Designing a minibinder for a DUF5680 domain

How can a helical binder grip a surface made mostly of strands and loops? This site on a DUF5680 domain-containing protein from Pseudomonadota mixes backbone groups that need hydrogen-bond partners, nonpolar patches and acidic side chains. All structures and outcomes here come from computation, with none measured in the laboratory.

Target: MNDLIDFLVVARRETYAIPHGTAVGDGTEQMIFDQGPWRYRDRYAGRNPYGGHEIVWRDGVVVWMKNYIAEVLSDIRPLEEIYAFQREVLGQPDPEHLMRGPASYVSGPYSYANTVEGDLARFQGEEAIAWQDTPVYRMIFHGSLIGQ

Starting 68-residue binder: SDLTREEILRLVEEMLKKGKFPAARRFLREVEKEGLLSPEEMERLYRELRRYEKEAARRVLRALRKAS

Modelled complex:
Amino acid sequence: MNDLIDFLVVARRETYAIPHGTAVGDGTEQMIFDQGPWRYRDRYAGRNPYGGHEIVWRDGVVVWMKNYIAEVLSDIRPLEEIYAFQREVLGQPDPEHLMRGPASYVSGPYSYANTVEGDLARFQGEEAIAWQDTPVYRMIFHGSLIGQ
Amino acid sequence: SDLTREEILRLVEEMLKKGKFPAARRFLREVEKEGLLSPEEMERLYRELRRYEKEAARRVLRALRKAS
């Protein structure tokens, strides 16, 4: 568990703040981060709504997985602006909140909330963003350690 | 660290008012590690951080539910 936590802190820092990944050629994109025996992959599709999954391997064996689907709820602000705020939020990783983002964060007119049930071994949750108290974005997600 | 108690308290208050909760948490961890405040004051500041953070989160979630 501690080794997985340490790896996810680094992987989140290296990937969540990046605006886009690499095209796979099948309509999806991905971000991959490798460190020692560990591999992290975030594979996703769409712009709005969008969805995907994150998988962690250790020594080539899947050990952890998270799935998500998200949507922008309003056109009052540009998609790119909302996603830039989200990247700002997710660039603030905390070892105790690795399932997604922090419980809350504010930057100017934007506010973020993240509610999680469970822990890194098995969890589900929702993140949301508001612009001046108007909701503009939500994501639902869940994940678990993976048995072999 | 060269920070006085008063400077620490002012910096924390500023971060909480601006909603920079992860930064405030990282700062408080450093203050605690360096032993710059009493355990009682550290506990109070962590409690205030959690209060601000929870209220900010509730505001977003209330807005989301109101629109649905």

The start serves as the first running best. Every change is made in the binder.

1. What does R26Y+E53S+A56S do to helices 2 and 3? It is predicted to be severely damaging. Binder R26 hydrogen-bonds to target Q92, E53 rests against target A103 and S104, and A56 grazes target S104 and V106. The mutant has no reliable pose, so the loss cannot be traced to one change.

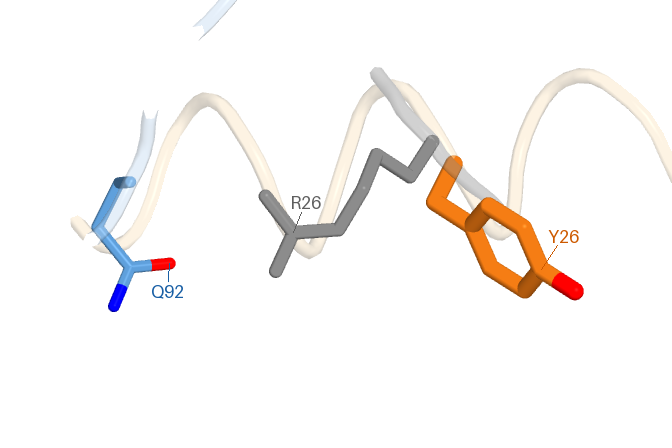
R26Y near target Q92, with the mutant overlaid on the earlier pose; close-ups show old side chains gray, new ones orange and target residues blue. Each close-up shows one of several predicted models, with close polar atoms joined by dashes; some don't hold up in repeat predictions, and the text doesn't count them.

2. How does K20R+E53Q fare? Predicted binding is sharply reduced. In the binder's loop, R20 keeps lysine's contacts with target Y105 and the V106 backbone, and adds target E88 and S107. However, Q53 stops packing on target A103 and S104, bonding to S104 through the backbone instead. Binder R29 loses its salt bridge to target D94, and A57 its bond to S104. These losses may outweigh the gains.

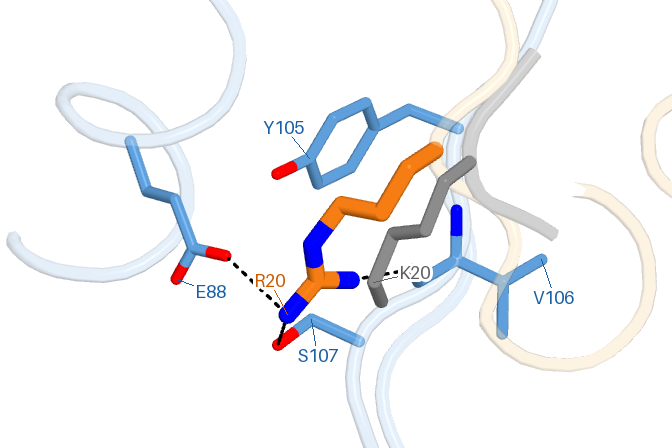
K20R with target E88, Y105, V106 and S107.

3. What follows from R25S+L61F+L64K? The predicted effect is strongly negative. Binder R25 skims target D94, while on helix 3, L61 lies against target A113 and L64 brushes a largely nonpolar patch. Lysine may suit that patch poorly, but the mutant cannot be placed with confidence.

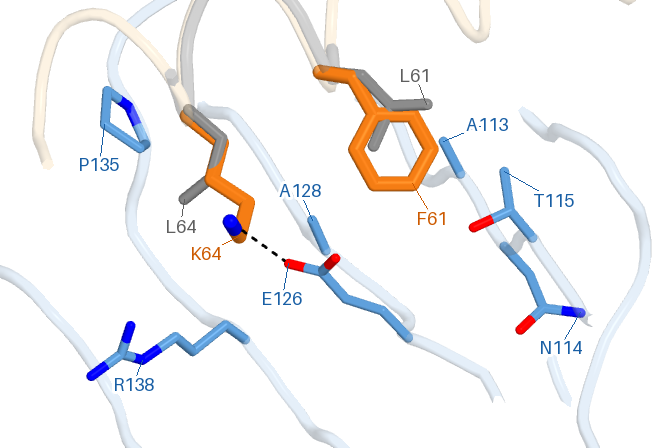
L64K and L61F near target A113, A128 and P135.

4. What happens with A56V alone? It is predicted to strengthen binding and becomes the running best. On helix 3, alanine hardly reaches target S104 and V106, whereas valine packs against both, probably filling a small gap. The backbone hydrogen bond to target S104 also passes from binder A57 to E53.

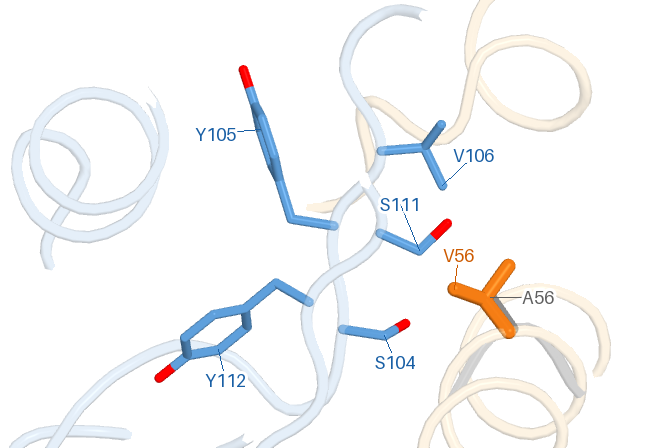
A56V with target S104, Y105 and V106.

5. How does K20Y+R29K+A57H compare? It is predicted to weaken binding. Binder K29 pairs with target E96, and H57 reaches target A113, N114 and T115. Yet binder Y20, though still against target Y105, loses the hydrogen bond to the V106 backbone, and binder E53 leaves target A103. Either loss could contribute.

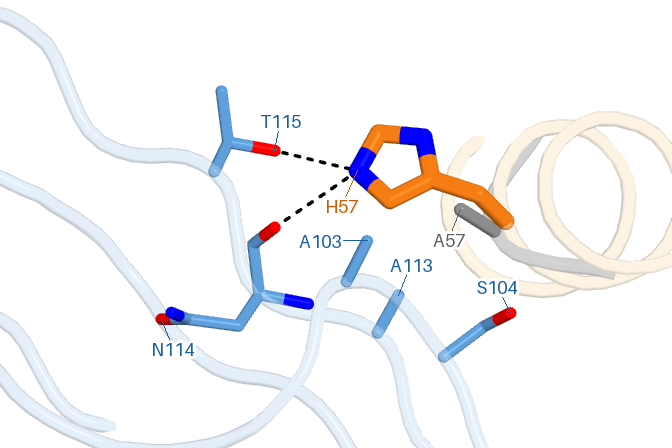
A57H with target A113, N114 and T115.

6. What is the effect of K66R, late in helix 3? Predicted binding is essentially unchanged, and the running best stands. Neither basic side chain holds a steady contact with the target. A salt bridge appears between binder R29 and target E96, without evident benefit.

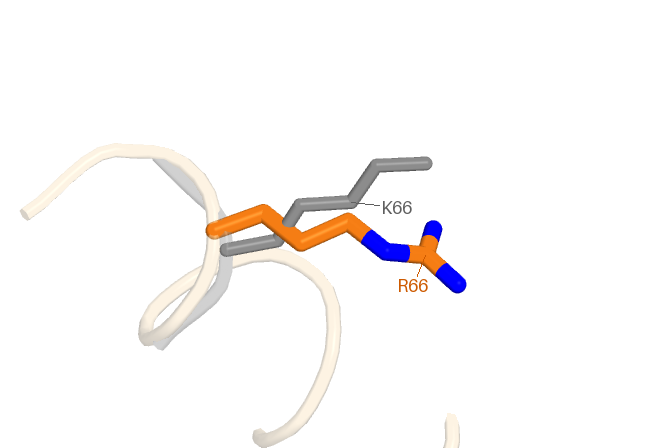
K66R, with no target residue close enough to draw.

7. Where does P22M+V56S+R65K lead? It is predicted to weaken binding greatly, and no dependable pose emerges. Binder R65 has no lasting target contact, but P22, on helix 2, nestles against target P102 and Y105, and V56 covers target S104 and V106. Replacing these compact nonpolar residues plausibly spoils the fit.

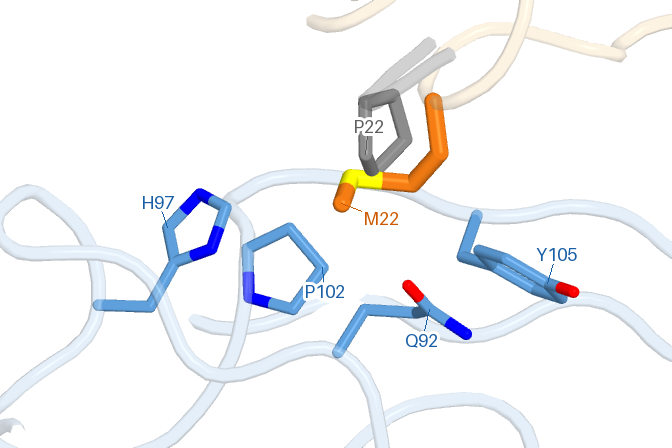
P22M near target Q92, P102 and Y105.

8. What comes of A23N+L64F? The pair is predicted to be highly damaging. On helix 2, N23 just reaches target Q92, where alanine had no steady partner. Binder F64 trades leucine's contact with target R138 for L73, A128, I129, P135 and Y137, while binder E53 slips off target A103. These contacts do not explain so large a drop.

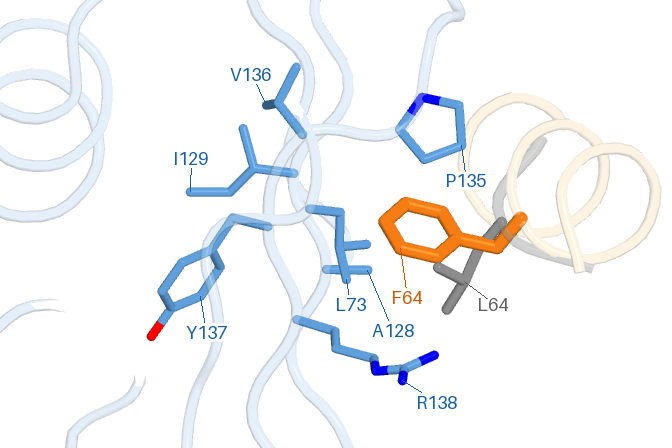
L64F with target L73, A128, I129, P135, Y137 and R138.

9. How does K20Y+R59F+A63Y turn out? Predicted binding is greatly reduced, with no trustworthy pose. Binder K20 ties the loop to target Y105 and V106, while R59 and A63, on helix 3, sit close to target D133. Bulky aromatics may be poor neighbors for that carboxylate, though no change is tested separately.

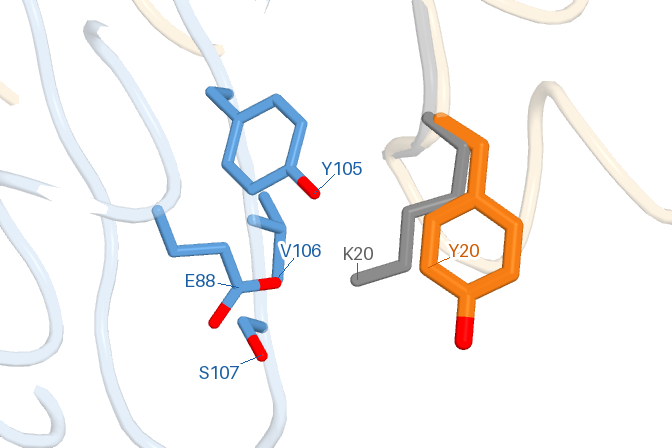
K20Y near target E88, Y105, V106 and S107, with the mutant overlaid on the earlier pose.

10. What does F27L do in helix 2? It is predicted to be tolerated, but is not carried forward. Neither residue steadily touches the target, and leucine preserves the position's nonpolar character.

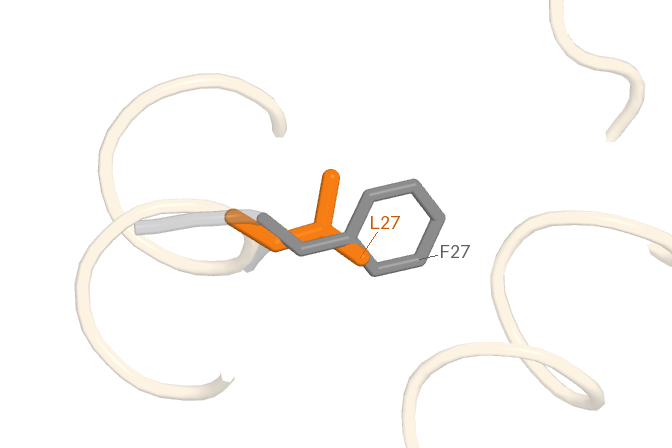
F27L, with no target residue within drawing range.

11. What about R65E, a charge reversal on helix 3? The predicted effect is neutral, so the running best stays. Neither side chain engages the target consistently, which probably explains why charge matters little here. Binder R29 again picks up target E96.

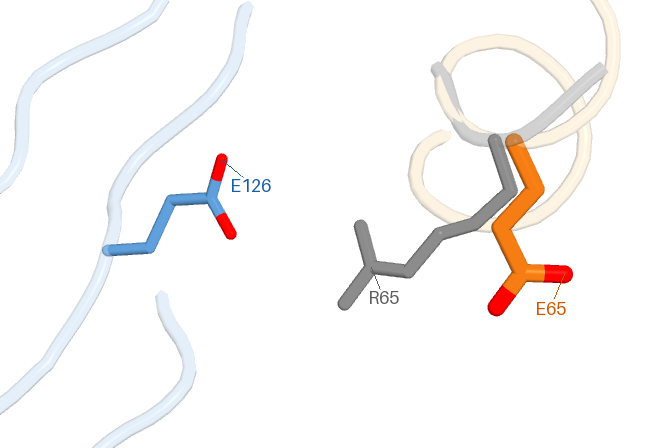
R65E near target E126.

12. What results from K20Q+F21L+L64M? The combination is predicted to be very damaging, and its pose is uncertain. It removes binder K20's charge, the F21 ring lying against target S104 and Y105, and the leucine touching target R138. Disturbing neighboring residues that both rest on target Y105 is a possible cause.

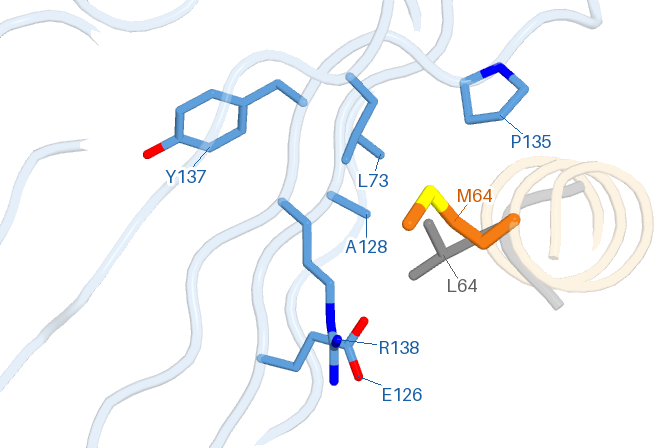
L64M near target L73, A128, P135 and R138.

13. How does A23N+Y52R perform? It is predicted to be advantageous and becomes the running best. Binder N23 lightly touches target Q92 and Y105, while position 52, on helix 3, has no steady target contact before or after. Binder E53 gains packing on target S104 and L64 on P135, though V56 loses target V106. A small shift of helix 3 may help, but neither change can be credited alone.

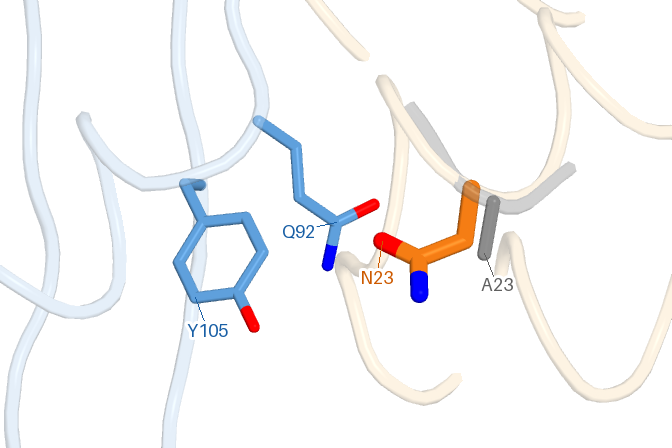
A23N with target Q92 and Y105.

14. What does K33A+R58E+L64F bring? Predicted binding is improved, and this mutant becomes the running best. Binder positions 33 and 58 stay clear of the target. F64 gives up target R138 and spreads over L73, A128, I129, P135 and Y137, a patch suited to a nonpolar ring. Binder K20 gains a salt bridge to target E88 and V56 regains target V106, although some packing on target S104 and T115 is lost. Mutant 8 also carries N23 and F64, with the same ring contacts, so the difference appears to involve binder positions 33, 52 or 58.

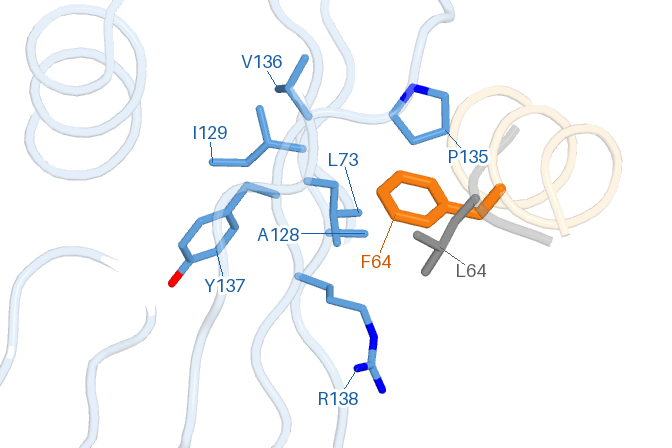
L64F with target L73, A128, I129, P135 and Y137.

15. How does R25N affect helix 2? It is predicted to be tolerated, leaving the running best in place. Arginine only skims target D94 and H97, and asparagine only skims target E96, so little seems to be at stake.

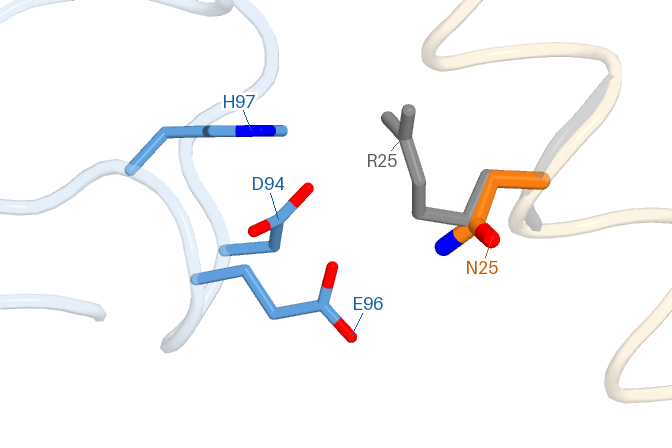
R25N near target D94, E96 and H97.

16. What is the outcome of L16R+R25Y+E53H? The predicted effect is heavily negative, and no credible pose is found. Binder L16, on helix 1, has no steady target contact, and R25 is peripheral, but E53 sits against target A103 and bonds to S104. Histidine might fit badly there, or arginine at 16 might unsettle the binder's fold.

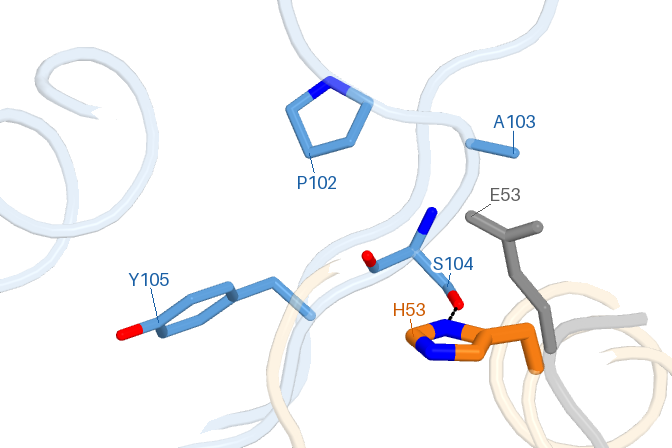
E53H near target P102, A103, S104 and Y105.

17. What does K20M do on its own? It is predicted to weaken binding and is not kept. Binder K20 forms a salt bridge with target E88, lies along Y105 and hydrogen-bonds to the V106 backbone. Methionine has similar length but no ammonium group, and retains only a glancing contact with Y105. Lysine's polar tip therefore seems to matter.

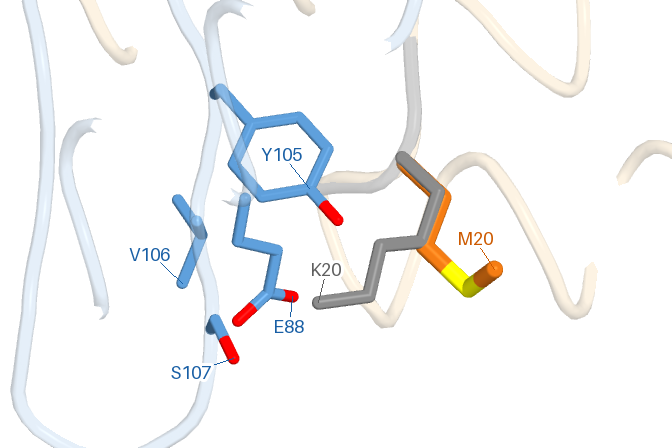
K20M with target E88, Y105, V106 and S107.

The best design overall is mutant 14, carrying A23N+K33A+Y52R+A56V+R58E+L64F. Its modelled interface is confident, and its predicted binding is greatly improved over the start.

Final binder: SDLTREEILRLVEEMLKKGKFPNARRFLREVEAEGLLSPEEMERLYRELRRREKEVAERVLRAFRKAS

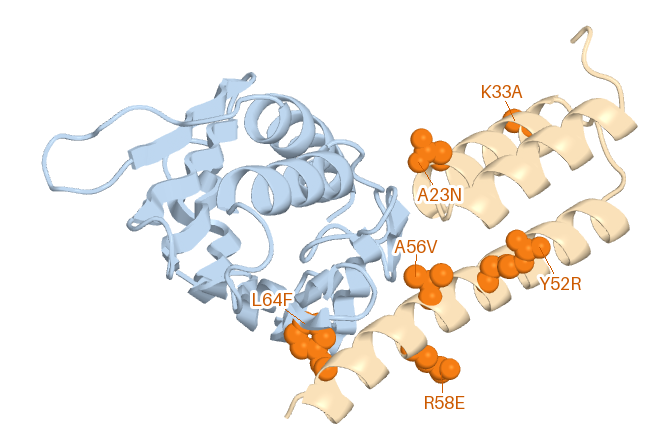
The whole final complex, with the target pale blue, the binder pale orange and side chains that differ from the start as orange spheres.

What does this target want from a binder? Along target S104 to V106, the predictions favor a loop with G19 pairing backbone to backbone and K20 supplying a long, positively charged hydrogen-bond donor. Compact P22 rests on target P102 and Y105. On helix 2, the favored design offers polar N23 and R26 to target Q92, and basic R29 to target D94 and E96.

On helix 3, the predictions favor E53 beside target A103 and S104, and a small branched side chain at 56, the only gain isolated to one change. Binder V60 covers target S111, A113 and A128, R59 and A63 meet target D133, and A67 touches target P135. An aromatic ring at 64 is favored only in the right background.

The predictions argue against removing K20's charge. They also discourage replacing E53 or putting serine at 56, although those changes appear only in combinations. Binder positions 25, 27, 65 and 66 tolerate the single changes tried, and extra contacts alone do not ensure better predicted binding.